Nanobody variants against a Parvularcula BlaI/MecI/CopY family regulator

The nanobody covers a largely helical surface of its target, a BlaI/MecI/CopY family transcriptional regulator from Parvularcula. The site mixes leucines and glycines with acidic residues and arginines, and extends onto neighboring strands and the N-terminal tail.

Target sequence: MQSDPSETELRLLKVLWPEGRLSAREIHDAAAVDTGWSFSTTRKTLERMEAKGLIAAEPLHGIKTFVPLRSKLDVVGGLVTRFARNVLDLDGPLPAAAFTGSRLLDEGEAEELEQLLRDLSEGEGDA

Starting binder sequence: DVQLQESGGGSVQAGGSLTLSCTASGLVFSWVTMGWYRQAPGKERELIATISFRGETYYKDSVQGRFIITRDNTGDNTKSTVTLQMNRLKPEDTAVYYCNTYSLLTSEYTWGQGTRVTVSS

Predicted complex (target, then binder):
């Protein structure tokens, strides 16, 4: 089973990553501006994300809350790696400049992503 | 190929401690989150702890404060070792424990073969 988030699931991860832990209601309220979803749709999406290993559910003070199990760099690094290799046929790294203007990645994260892609490129070449 | 090797399982009396170890060999595991899951007989596999490449940890509520996950990424991106120190063990902790990691290339989890932990009263 593929563990990559769908576009919908990624929207919910983007809500979770800055906060670290939120209830289903809090996630829904933060995402509803963009999605227009019912609460039931948000709950079903969270269930799929838990099944994929993207988030974990834990009670806090009697309320079910969710935490991300995959970091932003885990998720984005995997997506970018596969895009570069499978869509662009790139064997080399993408520079940090490729991520300029991102509202998701700060400069430090873009540099870390560049280093990750370089390490994967050099590791495969040496292997 | 990616290979995961767990060790450290065994039998212990309630209140005792065990240390599990998992070594990932292959491509660039120093960049991914690694985790420990467990499966008791007749139950679904459940996540118990994770650790990111930066050392950020998550613990399932039932093990928080008793289990400690740590990670050694000493500059080598071909191997990564994750350790689970399990303290104040309870019979409810009896299970097969699996480590896992995520593949940046395939978007799939890779699992170890598991190590059995038995906690007797």
């Amino acid at each position: 089973m593929q563990s990559d988030p769908s576009e919908t699931e990624l929207r919910l991860l983007k809500v979770l990553w800055p906060e670290g832990r939120l209830s289903a209601r809090e996630i829904h309220d933060a995402a509803a501006v963009d999605t227009g979803w019912s609460f039931s749709t948000t709950r079903k999406t969270l269930e799929r994300m838990e099944a994929k290993g993207l988030i974990a559910a834990e009670p806090l003070h009697g309320i079910k809350t969710f935490v991300p199990l995959r970091s932003k760099l885990d998720v984005v690094g995997g997506l970018v790696t596969r895009f570069a290799r499978n869509v662009l046929d790139l064997d080399g790294p993408l520079p940090a400049a490729a991520f300029t203007g991102s509202r998701l990645l700060d400069e430090g994260e873009a540099e870390e992503l560049e280093q990750l892609l370089r390490d994967l490129s050099e590791g495969e070449g040496d292997a | 190929d990616v290979q995961l090797q767990e060790s450290g399982g065994g039998s212990v009396q309630a209140g005792g401690s065990l240390t599990l170890s998992c070594t990932a060999s292959g491509l660039v595991f120093s960049w991914v989150t690694m985790g420990w899951y467990r499966q008791a007989p007749g139950k679904e596999r459940e996540l118990i702890a994770t650790i990111s490449f930066r050392g950020e940890t998550y613990y399932k509520d039932s093990v928080q404060g008793r289990f400690i996950i740590t990670r050694d990424n000493t500059g080598d991106n071909t191997k990564s070792t994750v350790t689970l120190q399990m303290n104040r063990l309870k019979p409810e902790d009896t299970a097969v424990y699996y480590c896992n990691t995520y593949s940046l290339l395939t978007s799939e989890y890779t699992w170890g073969q598991g190590t059995r932990v038995t906690v007797s009263s």

All structures and binding changes here come from computer prediction, not experiment. Each design is built on and compared with the baseline, the best binder so far. Residues are numbered sequentially along each chain, not by an antibody scheme.

1. Trp31Phe/Arg54Lys/Ser107Thr ranks far below the starting binder. Before the swaps, Trp31 in CDR1 lies against target Glu112, Gln115 and Leu116 and hydrogen-bonds to Asp119. Arg54 in CDR2 forms a salt bridge with target Glu112, and Ser107 in CDR3 bonds to target Gln2 and Ser3. The variant cannot be placed reliably. Phenylalanine lacks tryptophan's hydrogen-bond donor, a possible cost, but no swap is isolated.

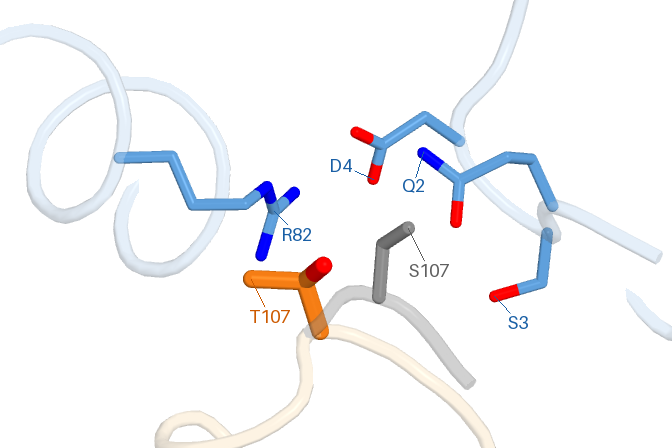
Ser107Thr, with the variant laid onto the earlier pose, showing the old side chain in gray, the new in orange, and target Gln2, Ser3, Asp4 and Arg82 in blue. The close-ups each come from a single predicted structure, whose polar contacts are dashed; the discussion ignores those that don't recur across predictions.

2. Phe29Val is expected to help and becomes the baseline. Neither side chain at this CDR1 position makes lasting contact with the target. Elsewhere, binder Leu27 gains contact with target Leu120 while binder Leu104 loses it, so the smaller residue may act indirectly, by changing how the loop settles.

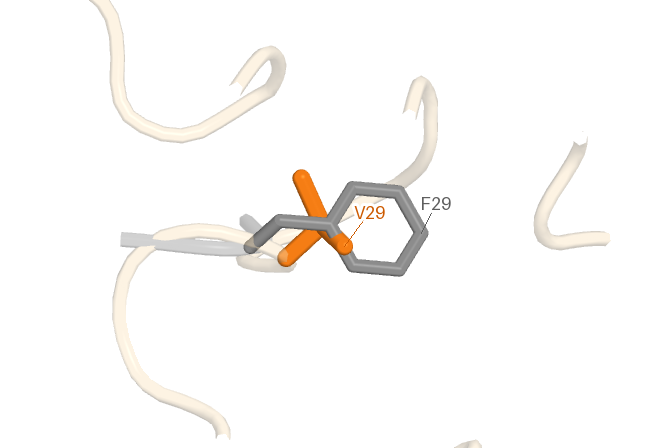
Phe29Val, with no target residue near enough to be drawn.

3. Tyr58Phe/Glu108Tyr underperforms in silico. Without its hydroxyl, CDR2 residue 58 loses its hydrogen bond to target Glu58. The ring stays against target Glu58 and Val67 but exchanges Ala56 and Leu69 for Arg21. In CDR3, Glu108 only grazes target Ser3, and Tyr108 finds no steady partner. The binder shifts, and hydrogen bonding to target Asp74 passes from its Thr33 to its Ser103 and Leu104 backbone, a rearrangement that may explain the decline.

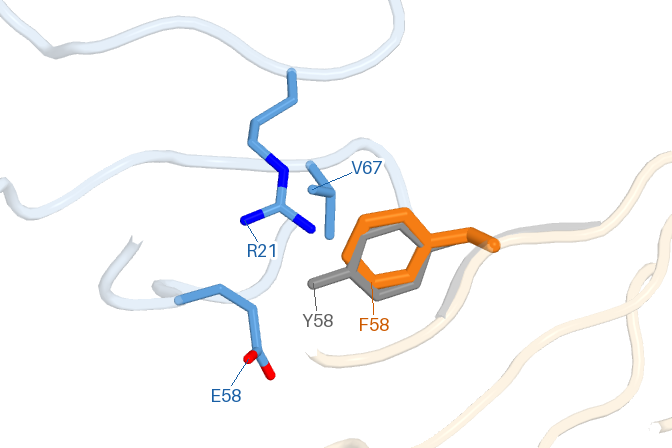
Tyr58Phe, with the old binder laid onto the new pose, beside target Arg21, Glu58 and Val67.

4. Gly55Ile is predicted to destabilize the complex. This CDR2 position has no persistent target contact before or after, yet the pose moves. Binder Leu27 leaves target Leu120, Gly123 and Glu124, while binder Trp31 settles against Asp119, Leu120 and Gly123. A branched side chain may distort a turn that relies on glycine's flexibility.

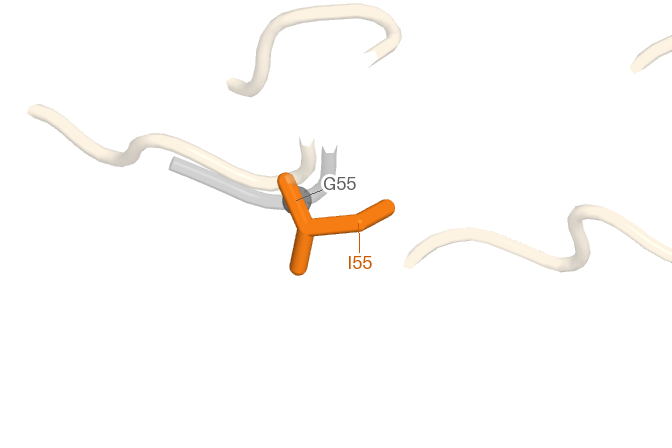
Gly55Ile, with the old binder laid onto the new pose and no target residue within drawing range.

5. Gly55Ile/Tyr58Phe/Leu104Ile ranks much lower. In the baseline, Tyr58 covers the target's strands, and CDR3 Leu104 rests against target Gly78 and Leu116 with its backbone bonded to Arg82. The variant has no dependable pose to compare with this. Gly55Ile is a plausible contributor, since it is unfavorable alone.

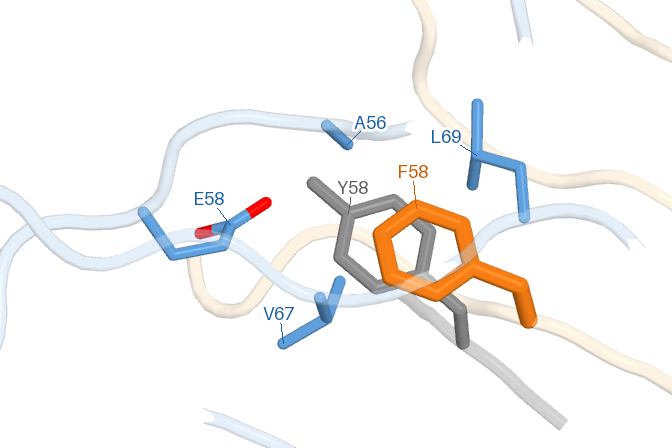
Tyr58Phe with target Ala56, Glu58, Val67 and Leu69.

6. Tyr58Phe/Leu104Ile ranks about level with the baseline and is not kept. Phe58 touches target Glu58 and Val67 but gives up Ala56, Leu69 and the hydrogen bond. Ile104 keeps target Gly78 and the backbone bond to Arg82 while losing Leu116. Tolerance of this pair implicates the added Gly55Ile in the steep fall of design 5.

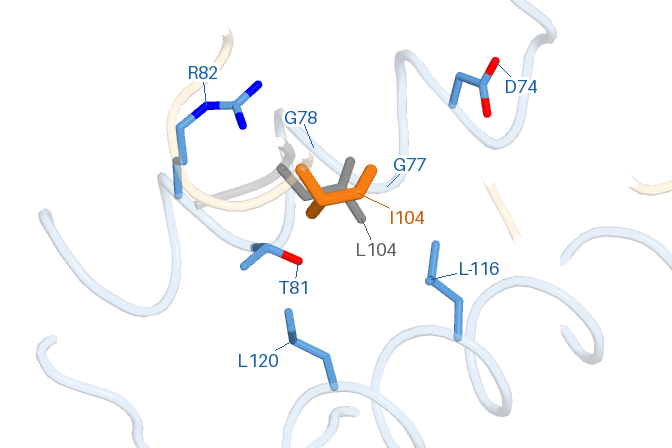
Leu104Ile among target Gly77, Gly78, Arg82, Leu116 and Leu120.

7. Tyr102Arg makes no appreciable difference in silico, so the tyrosine stays. In CDR3, Tyr102 leans on target Ser3 and Arg70 and hydrogen-bonds to Asp4 and Arg82. Arginine forms salt bridges with target Asp4 and Asp74, but also brings its positive charge near Arg70 and Arg82. Attraction and repulsion may roughly cancel in this mixed patch.

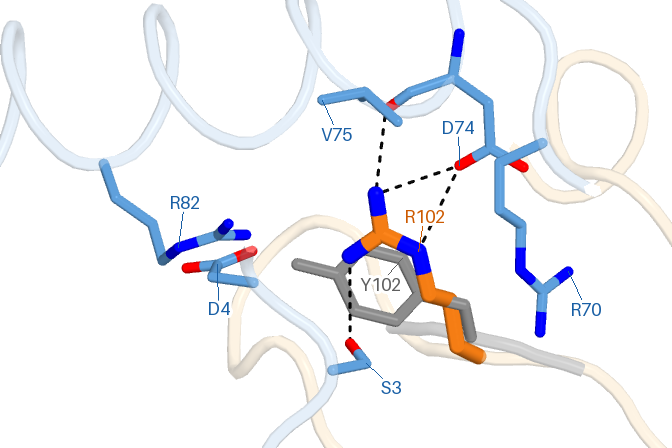
Tyr102Arg with target Ser3, Asp4, Arg70, Asp74 and Arg82.

8. Val28Ala/Val32Leu/Ser107Gly outperforms the baseline in silico, and all three swaps carry forward. In CDR1, Ala28 retains valine's contacts with target Asp119 and Leu120, and residue 32 still only brushes Asp74. Gly107 gives up serine's side-chain contacts with target Ser3, Asp4 and Arg82, and bonds to Ser3 backbone to backbone. Binder Tyr102 gains target Asp74, and binder Leu104 gains Gly77 and Leu120. CDR3 may therefore seat more closely, though no single swap can take the credit.

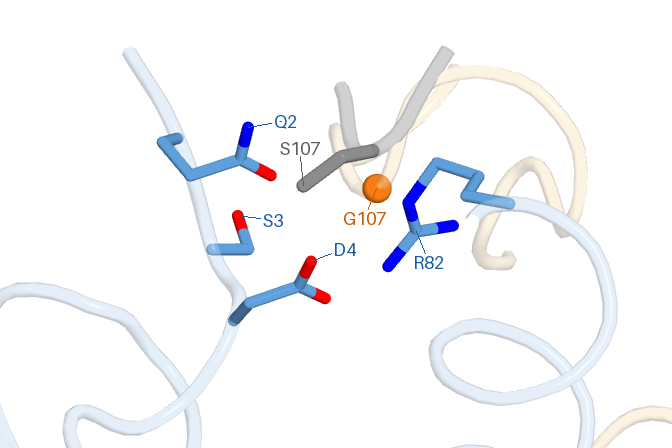
Ser107Gly beside target Gln2, Ser3, Asp4 and Arg82.

9. Glu108Tyr leaves the ranking essentially unchanged and is not adopted. Glutamate contacts target Met1, and tyrosine reaches Gln2 as well, while binder Tyr109 picks up target Ser3. Extra contact with the tip of the tail, which may be mobile, appears to be worth little.

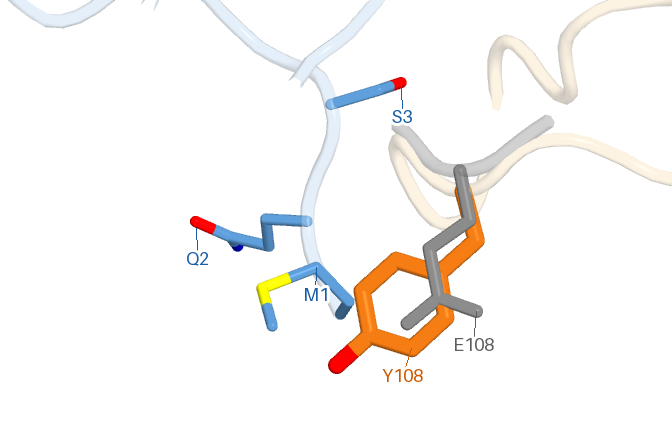
Glu108Tyr next to target Met1, Gln2 and Ser3.

10. Trp31Phe/Thr33Ile/Gly107Ser is expected to hurt badly. In the baseline, Trp31 nestles among target Leu73, Glu112, Gln115 and Leu116 and bonds to Asp119. CDR1 Thr33 holds target Asp74 through both backbone and side chain, and Gly107 pairs with the backbone of target Ser3. No trustworthy pose emerges for the variant. Both CDR1 swaps remove a donor facing an aspartate, a plausible cause that the combined change cannot confirm.

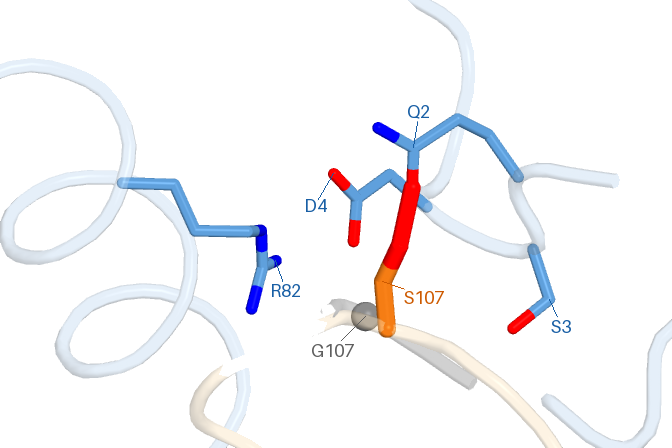
Gly107Ser with target Gln2, Ser3, Asp4 and Arg82.

11. With Leu104Ile/Gly107Ser, the design ranks lower. Ile104 keeps target Arg82, Leu116 and Leu120 but loses Gly77 and Gly78. Ser107 adds hydrogen bonds to target Asp4 and Arg82, while binder Leu27 loses target Leu120 and binder Tyr102 loses target Asp74. The new polar bonds apparently fail to repay the lost packing, although either swap could be responsible.

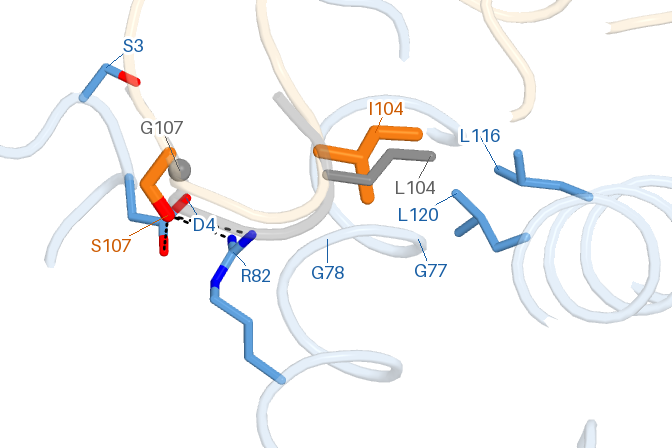
Leu104Ile and Gly107Ser with target Ser3, Asp4, Gly77, Gly78, Arg82, Leu116 and Leu120.

12. Leu32Val/Tyr58Phe is predicted to stabilize the complex and gives the new baseline. Residue 32, valine once more, remains in marginal contact with target Asp74. Here Tyr58 bonds to target Glu58 and otherwise touches only Val67, whereas Phe58 spreads across Ala56, Glu58, Val67 and Leu69. Binder Tyr109 also gains target Ser3 and a bond to the Lys52 backbone. A plain ring may suit this mostly nonpolar strand surface, but designs 3 and 6 show that it does not cover the patch so fully in every background.

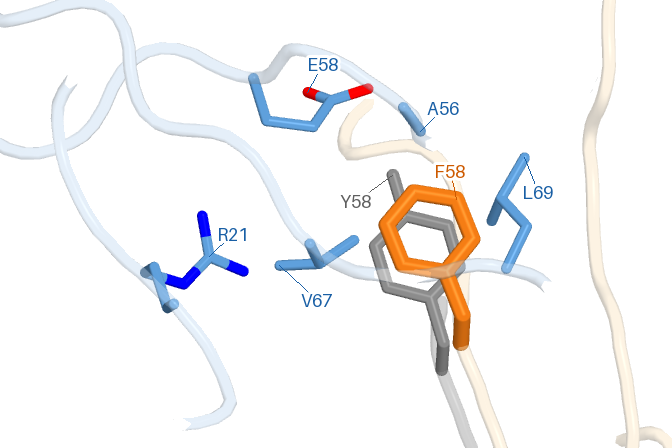
Tyr58Phe against target Arg21, Ala56, Glu58, Val67 and Leu69.

13. Thr33Ile/Phe58Thr/Leu105Phe underperforms by a wide margin in silico. The swaps remove the hydroxyl that bonds to target Asp74, take the ring off the strands, and enlarge a CDR3 leucine that sits against target Arg85 and Leu120. Any of these could be costly, and the variant's placement is too uncertain to distinguish them.

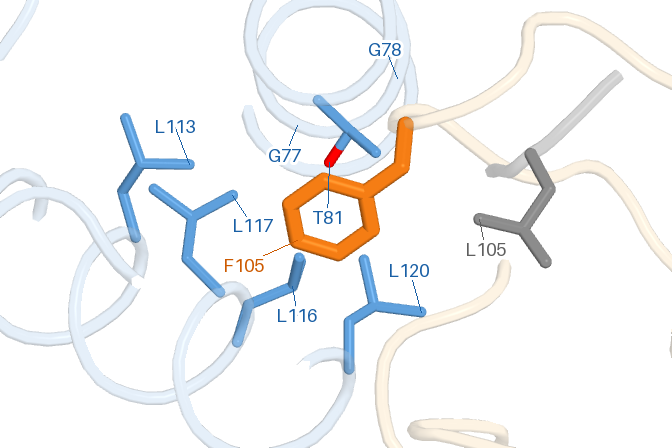
Leu105Phe, with the variant laid onto the earlier pose, near target Gly77, Gly78, Thr81, Leu116 and Leu120.

14. Phe58Asn/Ser103Glu/Tyr109Leu ranks far lower. Asn58 holds none of the ring's contacts with the strands. In CDR3, Ser103 only skims target Arg82, and Glu103 has no stable partner. Tyr109 lies on target Met1 and Ser3 and bonds to the backbone of Lys52 and Gly53, whereas Leu109 scarcely reaches Gly53. Losing both aromatic side chains probably matters, but the individual effects are unresolved.

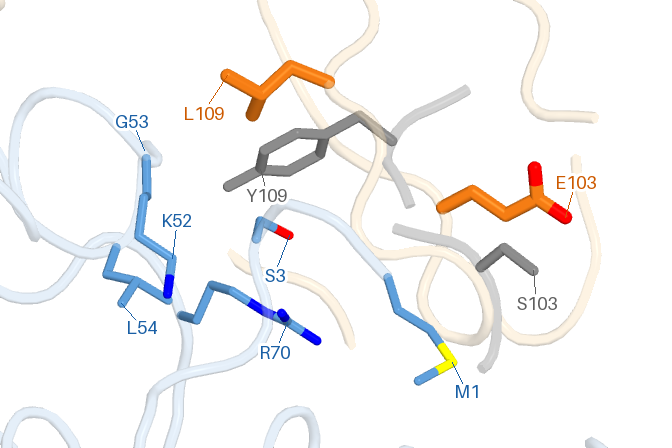
Tyr109Leu and Ser103Glu with target Met1, Ser3, Lys52, Gly53 and Arg70.

15. Leu104Glu alone is predicted to destabilize the complex severely. Leucine fits against target Gly77, Leu116 and Leu120. Glutamate keeps the backbone bond to target Arg82 but leaves that patch, forming a salt bridge with Arg70 close to the like-charged Asp74. Binder Leu27 and Ala28 also lose target Leu120. The ion pair seems a poor substitute for burying a hydrophobic side chain between the helices.

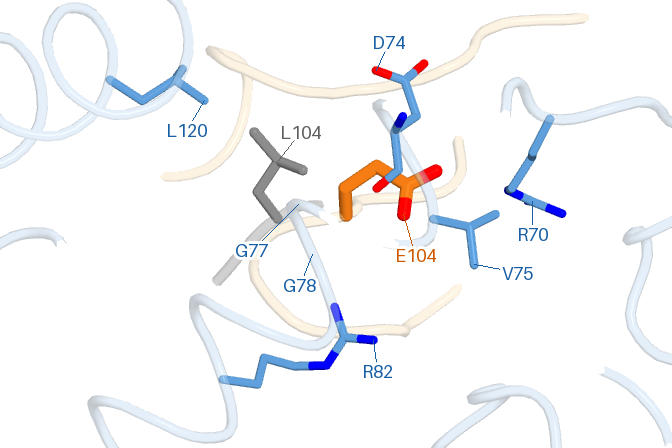
Leu104Glu among target Arg70, Asp74, Gly77, Arg82 and Leu120.

16. Phe58Tyr is expected to hurt substantially. Tyrosine touches the same target residues as phenylalanine and restores the hydrogen bond to Glu58, so local contacts do not explain the result. Farther away, binder Leu27, Trp31 and Leu104 lose target Leu120, Glu112 and Gly77, respectively. Accommodating the hydroxyl may loosen the fit on the helices. This single swap isolates a preference for phenylalanine in the current baseline.

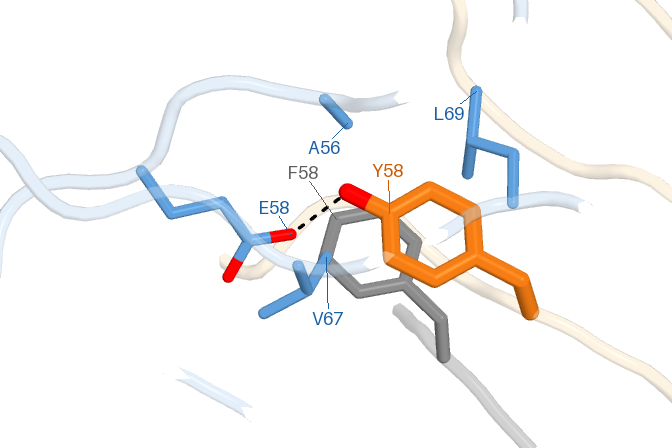
Phe58Tyr with target Ala56, Glu58, Val67 and Leu69.

17. Phe58Tyr/Tyr109Gln falls far down the ranking. Tyr58 trades packing against target Glu58 for a hydrogen bond to it. Gln109 keeps target Ser3 and pairs with the Met1 backbone, but loses the bonds to Lys52 and Gly53. Binder Leu27 and Ala28 again leave target Leu120. Because Phe58Tyr alone causes a large drop, the cost of glutamine is unclear.

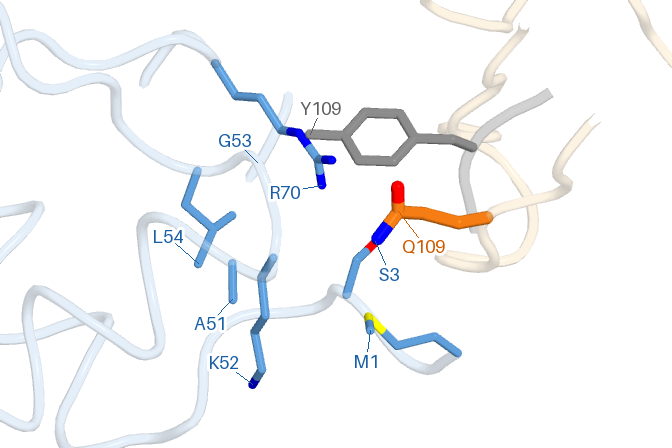
Tyr109Gln beside target Met1, Ser3, Lys52, Gly53 and Arg70.

The best binder overall is design 12. It carries Val28Ala/Phe29Val/Tyr58Phe/Ser107Gly, ranks far above the starting binder and has a confidently predicted interface.

Final binder sequence: DVQLQESGGGSVQAGGSLTLSCTASGLAVSWVTMGWYRQAPGKERELIATISFRGETFYKDSVQGRFIITRDNTGDNTKSTVTLQMNRLKPEDTAVYYCNTYSLLTGEYTWGQGTRVTVSS

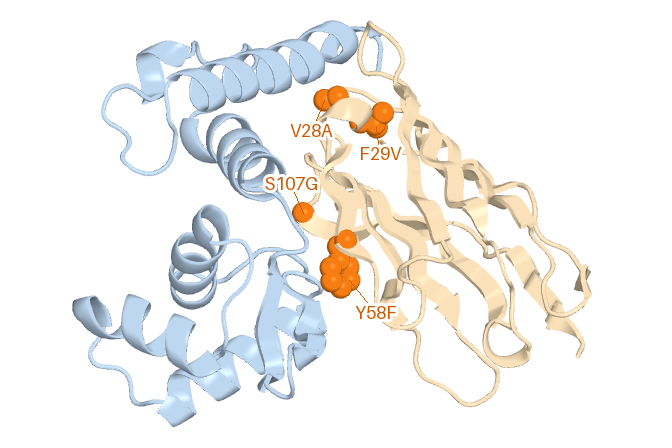
The whole final complex, with the target in pale blue, the binder in pale orange and the side chains that differ from the start as orange spheres.

Against this target, the predictions favor nonpolar packing bordered by well-placed hydrogen bonds. On the helices, binder Leu27, Ala28, Leu104 and Leu105 gather around target Leu120, and binder Trp31 covers target Leu73 and Leu116 while bonding to Asp119. Position 104 appears to need an aliphatic side chain, with leucine the safest choice. On the strands, binder position 58 favors an aromatic ring, specifically phenylalanine in the final background.

The favored design keeps Thr33 bonded to target Asp74, Arg54 paired with target Glu112, and Tyr102 and Tyr109 near the target's N-terminus. Of these, only Tyr102 is varied alone, and it tolerates arginine. Valine is preferred to phenylalanine at binder position 29, while the small residues at 28 and 107 are supported only as part of a combination.

The predictions disfavor a negative charge at binder position 104, isoleucine in place of Gly55, and combinations that strip the donors from 31 and 33 or the rings from 58 and 109. An added hydrogen bond or salt bridge is not expected to help when it comes at the expense of packing on the helices.